# Antibody Fv designs against a Sporocytophaga RNA-binding protein

Target: MYKKPEKIKTPTSRNSDVASLKDCIDDLINVYKLRGRLSEAEITGNWEKIMGKTISSRTEEIYFKDKKLFIKINSAPLKNELSFSKNKIIEKINEAVKSDVVSEIIFL

Starting Fv, numbered sequentially along each chain: VH: EVQLQQSGTVLARPGASVKMSCEASGYTFTKFDIHWLKKRPGQGLEWIGTIIPFILVSSYNQRFKGKAKLTAVTSTSTAYMELSSLTNEDSAVYYCTRDLDTYENVDAFEYWGQGTTLTVSS VL: DIQMTQTTSSLSASLGDRVTISCRASQDISNYLTWYQQKPDGTVKLLIYYTSNLQSGVPSRFSGSGSGTDYSLTISNLEQEDVANYFCQQGKDLPFTFGGGTKLEIK

Structure prediction before any mutation:
């Protein structure tokens, strides 16, 4: 709740200088980076659960590059239909993983 | 026991809109797609589209884009189909169906609702 | 769209007979073919998926076969409860499409 995190969480006696603050900042950056990668893996590893059987059955390839989700759909009608709904799909996927992971979808 | 319970018979006038429902029970609603099908006498079934409840995204047969709108409410485990600008060609029995539960990469319809009859008359 | 054709619209047979219902696709559907049974009361049951996989709870007298564009449903030892409309569905490409059905009656 509130507040302010206090210093008791330090596990060593080297706490409380500029180097220690830098270490905390680096740890935070690593946690955010790891969380992003886990969310990406959650999306690709659960593609059928997220998008359903109809879409997943027609997905040949799916991968991330620079927060862009690349999807190869082997059905031209389906690819065209999904292309008109990109923003809605991005919103729902990010909502499902509770993270702003996907910035754009590229249909191959 | 999995059941898909559809709403009752609808009588409508040309130009109106109708919204019919498909209430699912006996399984986790967000784990399977719901498909909507149209059956007119003397014709085979037509696939209208699919609603994916987990992300609430719909995929449509091109022939029904603009005619049908598929939605769902996950808290009540209910899928809906709205048909707009009704004509006599929309008079049919409409079914909702659920995907087959299999790890195979197949698209088949394991459970079917009882059907909703829509009659459009002037 | 992939057209699904069942050229026999009705079929009459005797109890205990072996009957075969055919379904043809306008192009290769790679065994993504499903058979359904619709009883006179309107209820629909999935019988066979992926050409030959028997759905749970379906009697073993039902079997499916085929490949490419030509597929068949076979019912052995026909029983009174088998009076129904049988139709096929392809699941290879969207839109999903259905055969017109074959109505099976007992003499």
């Amino acid at each position: 709740m509130y507040k302010k995190p206090e210093k008791i969480k330090t596990p060593t006696s080297r706490n409380s200088d500029v180097a220690s603050l830098k270490d905390c900042i680096d740890d935070l950056i690593n946690v955010y980076k790891l969380r992003g990668r886990l969310s990406e893996a959650e999306i690709t590893g659960n593609w059928e659960k997220i998008m359903g059987k109809t879409i997943s059955s027609r997905t040949e390839e799916i991968y991330f590059k620079d927060k862009k989700l690349f999807i190869k759909i082997n059905s031209a009608p389906l690819k065209n239909e999904l292309s008109f709904s990109k923003n809605k799909i991005i919103e729902k996927i990010n909502e499902a993983v509770k993270s702003d992971v996907v910035s754009e979808i590229i249909f191959l | 026991e999995v059941q898909l319970q559809q709403s009752g018979t609808v009588l409508a006038r040309p130009g109106a809109s109708v919204k019919m429902s498909c209430e699912a029970s006996g399984y986790t609603f967000t784990k399977f797609d719901i498909h909507w099908l149209k059956k007119r006498p003397g014709q085979g079934l037509e696939w209208i589209g699919t609603i994916i409840p987990f992300i609430l995204v719909s995929s449509y047969n091109q022939r029904f884009k603009g005619k049908a709108k598929l939605t769902a409410v996950t808290s009540t485990s209910t899928a809906y189909m709205e048909l707009s600008s009704l004509t006599n060609e929309d008079s049919a029995v409409y079914y909702c169906t659920r995907d087959l539960d299999t790890y195979e990469n197949v698209d088949a319809f394991e459970y079917w609702g009882q059907g909703t009859t829509l009659t459009v008359s002037s | 769209d992939i057209q699904m054709t069942q050229t026999t619209s009705s079929l009459s047979a005797s109890l205990g007979d072996r009957v075969t219902i055919s379904c043809r696709a306008s192009q290769d559907i790679s065994n993504y073919l499903t058979w359904y049974q619709q009883k006179p009361d309107g209820t629909v049951k999935l019988l066979i998926y992926y050409t030959s996989n028997l759905q749970s709870g379906v009697p073993s007298r039902f079997s499916g076969s085929g490949s490419g564009t030509d597929y068949s449903l076979t019912i052995s030892n026909l029983e009174q409860e088998d009076v129904a409309n049988y139709f096929c569905q392809q699941g290879k490409d969207l839109p999903f499409t259905f055969g017109g059905g074959t109505k099976l009656e007992i003499k």

All structures and effects on binding described here were computed, not measured.

## Heavy I52→D/heavy E104→Q/light G91→S

This design was predicted to bind far less avidly than the starting Fv, the first template. Heavy I52 in CDR-H2 had packed against target M51 and I55, whereas aspartate formed a salt bridge with target K92 in a different pose. Heavy Q104 and light S91 lost their backbone hydrogen bonds to target K53 and R58, respectively. Placing a charge against a hydrophobic patch may have displaced the Fv.

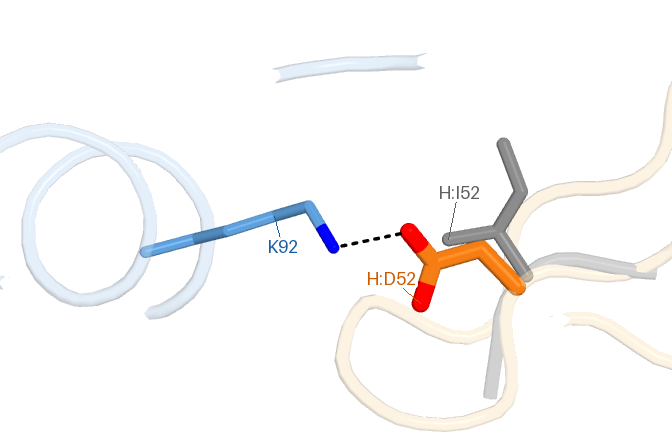
Heavy I52→D near target K92, with the old binder laid onto the new pose (old side chain gray, new orange, target residues blue). Throughout, dashed lines are the polar contacts of just the one model drawn; the text follows the consensus of the predictions, so the two can differ.

## Heavy D99→E/heavy D101→E/light D93→E

The modelled bond with the target was weaker than the template's. Before and after lengthening, heavy 99 only grazed target K53, light 93 grazed target R58, and heavy 101 had no steady contact. Nearby, heavy N105 lost its hydrogen bond to target S57, so the longer acids may have disturbed CDR-H3.

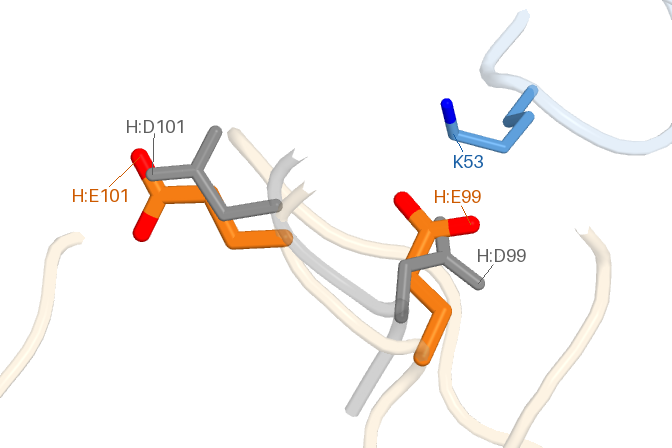
Heavy D99→E/D101→E with target K53.

## Heavy T102→A/heavy E104→D/heavy D107→R

The predicted grip loosened greatly, and no reliable pose emerged. In CDR-H3, heavy T102 and E104 had hydrogen-bonded through their backbones to target K53, and heavy D107 had formed a salt bridge with target R58. An arginine facing R58 would plausibly be repelled, although that substitution was not isolated.

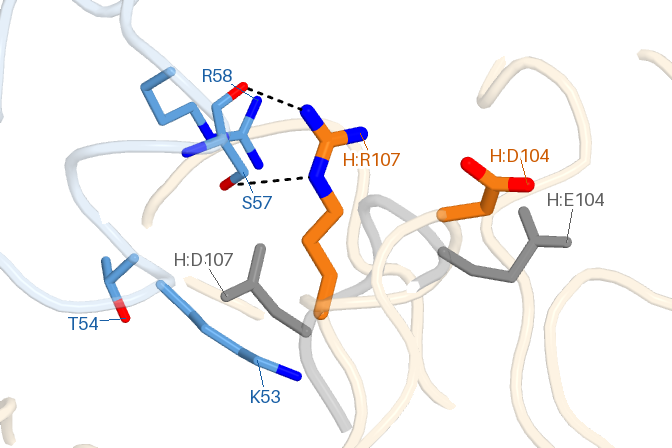
Heavy D107→R/E104→D with target K53, T54, S57 and R58.

## Heavy I55→W/heavy L56→Q

The prediction for this pair was sharply reduced binding, without a dependable pose. Heavy I55 had nestled against target I50, M51 and K92, while the heavy L56 backbone bonded to target K88. Tryptophan may have been too bulky for the space isoleucine filled.

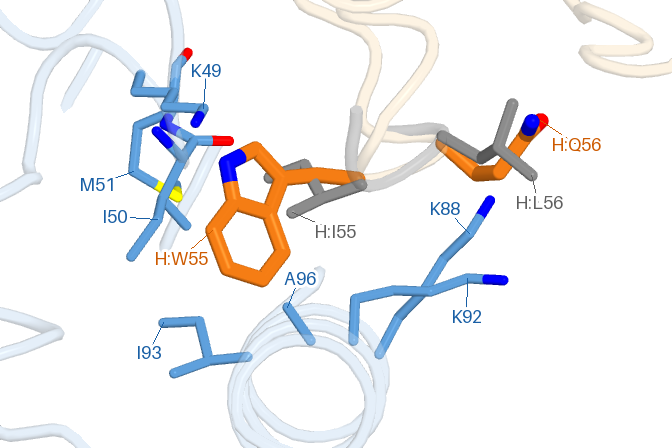
Heavy I55→W/L56→Q laid onto the template's pose, near target I50, M51, K88 and K92.

## Heavy D107→N

This substitution seemed to help binding in the model, and the design became the template. The salt bridge to target R58 gave way to hydrogen bonds with target S57 and R58. An amide can both donate and accept hydrogen bonds, which may have compensated for the lost charge in this setting.

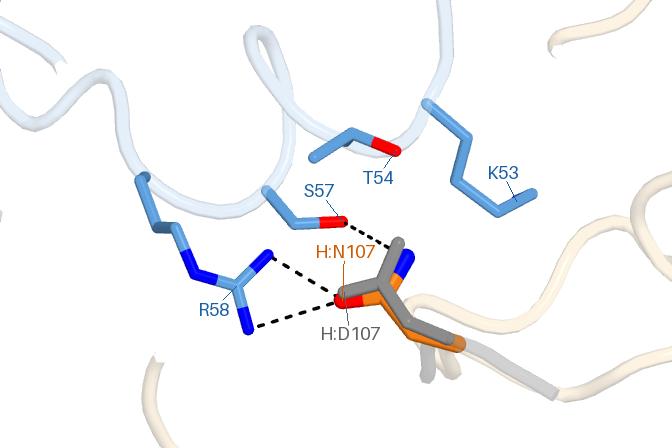
Heavy D107→N with target K53, T54, S57 and R58.

## Heavy I55→G/light L94→I/light F96→Y

This design showed a large loss in predicted affinity and could not be placed confidently. Heavy I55 had packed against target M51 and K92. In CDR-L3, light L94 had covered target T54, R58 and L78, and light F96 had rested on R58. Glycine removed a hydrophobic side chain entirely, a likely cost, though the light substitutions may have contributed.

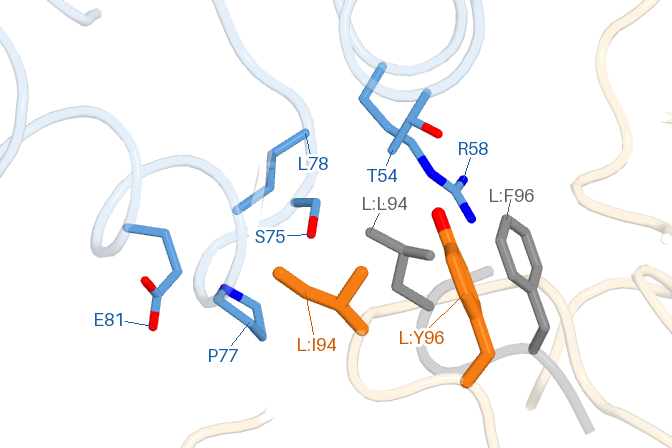
Light L94→I/F96→Y with target T54, R58, P77 and L78.

## Heavy L56→G/heavy T102→L

The mutant was expected to bind far less avidly than the template. Heavy G56 made a backbone hydrogen bond to target K88, which leucine had only brushed, and heavy L102 kept its backbone bond to target K53. Heavy D99 and N105 gained contacts with K53, but heavy E104 lost its bond there, and heavy N107 lost those to target S57 and R58. This rearrangement of CDR-H3 may explain the drop.

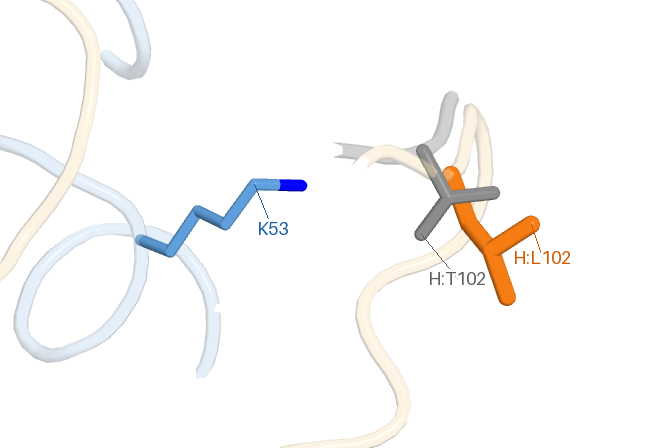
Heavy T102→L with target K53.

## Heavy S58→A/heavy E104→Q/light G91→S

The computed bond was about as strong as the template's, which was retained. Heavy 58 still just touched target E81, and heavy Q104 and light S91 preserved the backbone bonds to target K53 and R58. Heavy V57 gained packing on target K88, while the heavy K65 salt bridge to E81 and the heavy N105 and N107 bonds to target S57 disappeared. Tolerance of Q104 and S91 here pointed to heavy D52 as the first design's problem, although the templates differed.

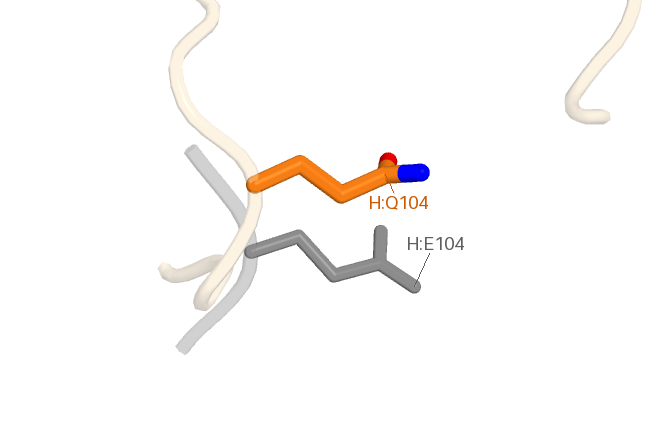
Heavy E104→Q, with no target residue close enough to be drawn.

## Light L94→I

The modelled grip neither tightened nor loosened appreciably, so the template stayed. Isoleucine kept target L78 but exchanged target T54 and R58 for P77. Light D93 gained a salt bridge to R58 and a hydrogen bond to target S75, while heavy D33 lost its bond to T54 and heavy N105 and N107 lost theirs to target S57. Gains and losses apparently balanced.

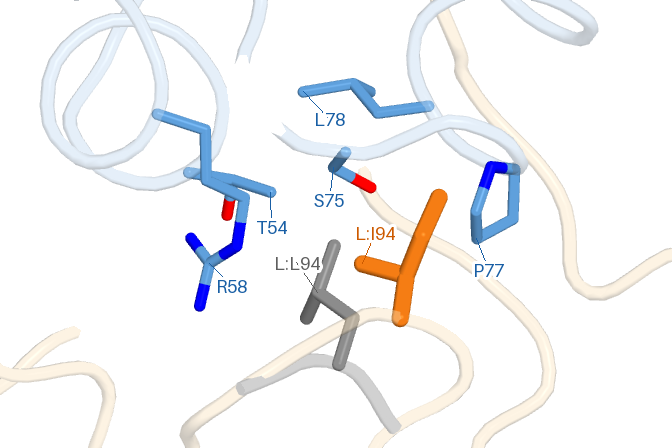
Light L94→I with target T54, R58, S75, P77 and L78.

## Heavy S58→A/heavy S59→R

The predicted call was greatly reduced binding, with no trustworthy pose. Both serines had lain at the edge of target E81, and heavy S59 also bordered target L78. Since A58 had been tolerated in another combination, arginine was the likelier cause. Despite the nearby glutamate, its charge may have fitted poorly beside L78 and target R58.

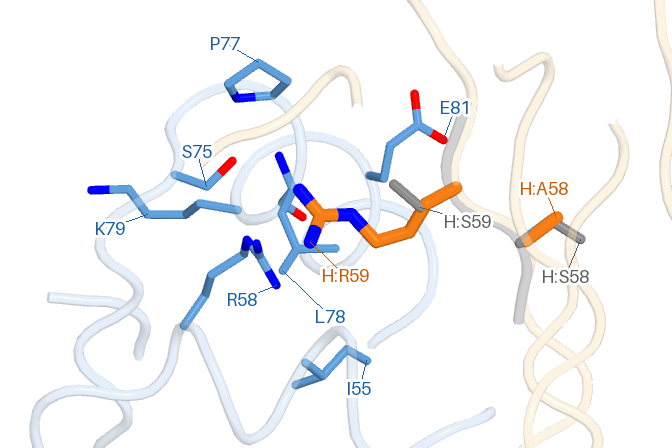
Heavy S59→R/S58→A laid onto the template's pose, near target R58, L78 and E81.

## Heavy D99→E

This substitution seemed to hurt predicted binding badly, leaving the pose uncertain. Heavy D99 had scarcely touched target K53, so its contacts did not explain the result. The shorter side chain may support the shape of CDR-H3, consistent with the milder loss in the earlier design containing E99.

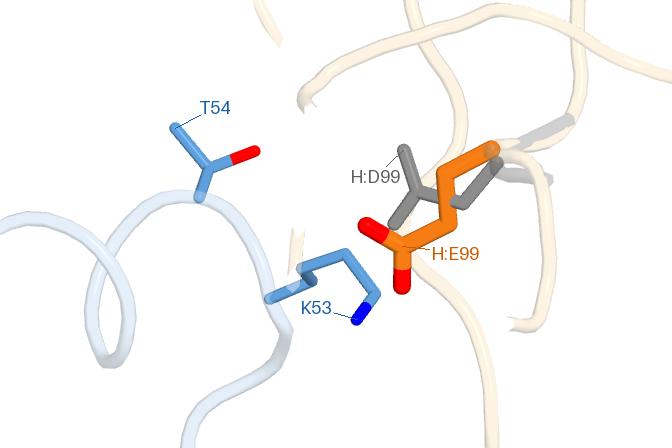
Heavy D99→E laid onto the template's pose, near target K53 and T54.

## Heavy I52→P/heavy S59→Y/light D93→E

This design brought a gain in predicted affinity and became the template. Where serine had made only glancing contact, heavy Y59 packed against target T54, I55, L78 and E81. Heavy P52 kept target M51 but released I55, and light E93 remained marginal to target R58. Heavy V57 gained target K88, while light F96 left R58 and heavy N105 and N107 lost their bonds to target S57. The aromatic ring filling an underused surface was the most plausible benefit, but it was never tested alone.

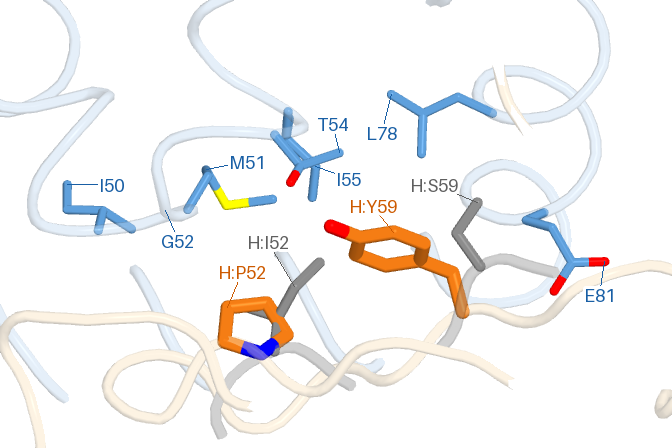
Heavy S59→Y/I52→P with target M51, T54, I55, L78 and E81.

## Heavy E104→F

The mutant was predicted to bind much less avidly than the template. Phenylalanine made no steady contact, losing the backbone bond to target K53, and heavy T102 lost its own bond there. Light F96 also left target T54. New packing of heavy F32 and D99 on K53, and a heavy Y59 hydrogen bond to T54, did not compensate. Since glutamine had been tolerated once, this position may need polarity more than charge.

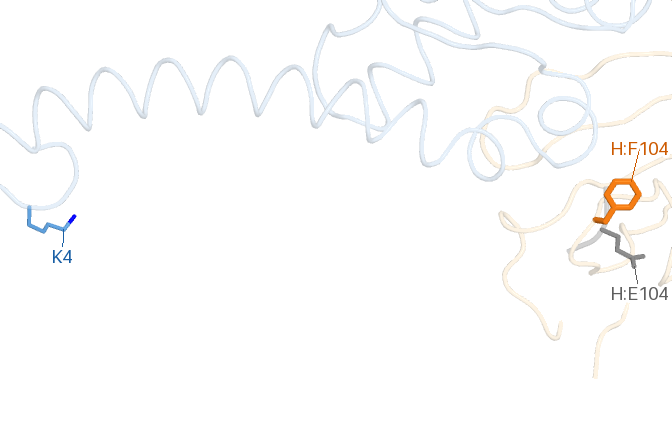
Heavy E104→F with target K4.

## Light F96→L

The computed bond was weaker than the template's. Light F96 had packed against target T54, whereas leucine merely skimmed target R58. The backbone bonds from heavy Y60 to target E81 and light K92 to R58 also vanished, suggesting that the larger ring helped seat both chains.

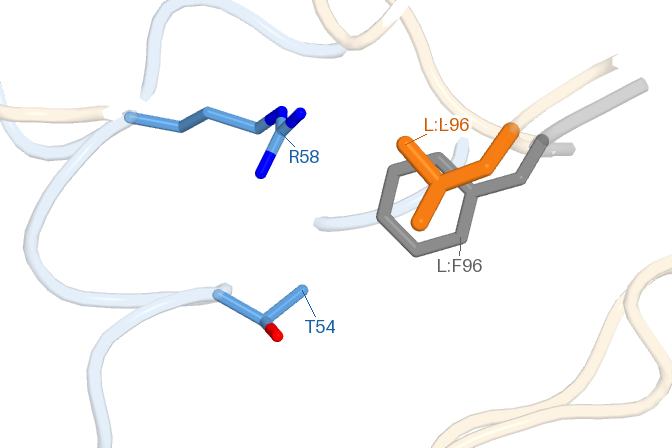
Light F96→L with target T54 and R58.

## Heavy F54→M/heavy I55→F/heavy V106→L

The expected grip loosened severely, and no convincing pose was found. Heavy F54 had packed against target I50 and A96, and heavy I55 against target I50, M51 and K92, while heavy V106 hardly reached target K53. All the replacements were hydrophobic, so shape probably mattered, though their effects could not be separated.

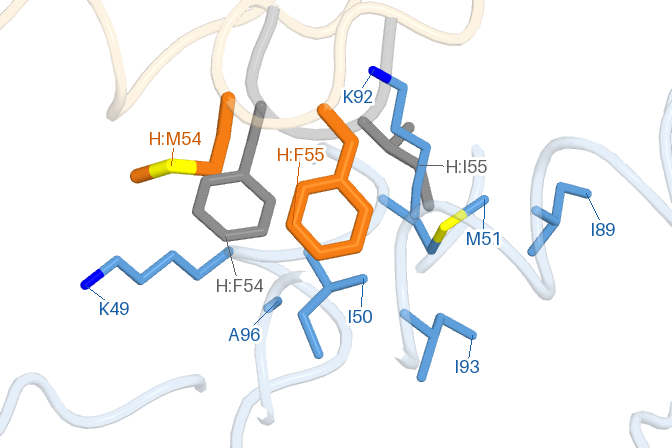
Heavy I55→F/F54→M with target I50, M51, K92 and A96.

## Heavy N107→D/light L94→I

The prediction was enhanced binding, and both substitutions were kept. Heavy N107 had hydrogen-bonded to target T54 and R58; aspartate kept the T54 bond, added packing there and restored the R58 salt bridge. Light I94 traded T54 for target P77 while keeping L78. Heavy I55 gained a backbone-to-backbone bond with target I50, and heavy N105 engaged target K53 as heavy E104 let go. Earlier, I94 had been neutral and N107 had beaten aspartate, so the benefit probably depended on the pairing or on the changed template.

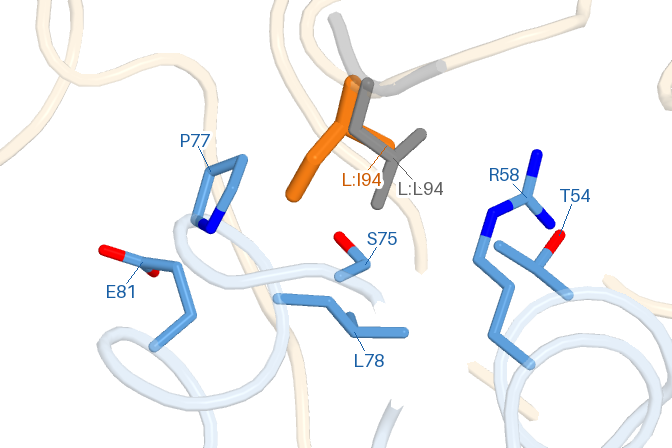
Light L94→I with target T54, R58, P77 and L78.

## What the predictions favor

The last design was the best overall, with a confidently modelled interface and predicted binding far stronger than at the start. It carried heavy I52→P/S59→Y and light D93→E/L94→I.

Final Fv: VH: EVQLQQSGTVLARPGASVKMSCEASGYTFTKFDIHWLKKRPGQGLEWIGTIPPFILVSYYNQRFKGKAKLTAVTSTSTAYMELSSLTNEDSAVYYCTRDLDTYENVDAFEYWGQGTTLTVSS VL: DIQMTQTTSSLSASLGDRVTISCRASQDISNYLTWYQQKPDGTVKLLIYYTSNLQSGVPSRFSGSGSGTDYSLTISNLEQEDVANYFCQQGKEIPFTFGGGTKLEIK

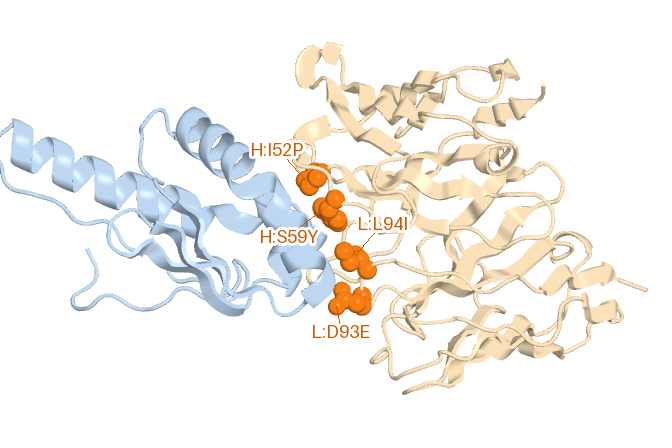
The final complex, with the target pale blue, the binder pale orange and side chains that differ from the start as orange spheres.

The predictions favored closely fitted nonpolar side chains in CDR-H2: heavy P52, F54, I55 and V57 against target I50, M51, I89, K92 and A96. Every design that replaced heavy I55 fared far worse, though always alongside other substitutions. Aromatic rings suited heavy 59, across target T54, I55, L78 and E81, and light 96, while leucine or isoleucine at light 94 covered target L78.

Around target K53, T54, S57 and R58, the models favored small polar residues in CDR-H3: heavy D99, T102, N105 and either aspartate or asparagine at 107, depending on context. Backbone bonds from light G91 and K92 also held R58.

The clearest substitutions to avoid were heavy D99→E, heavy E104→F and light F96→L, each unfavorable alone. Aspartate at heavy 52 and arginine at heavy 59 or 107 also looked unsuitable, on the weaker evidence of combined designs.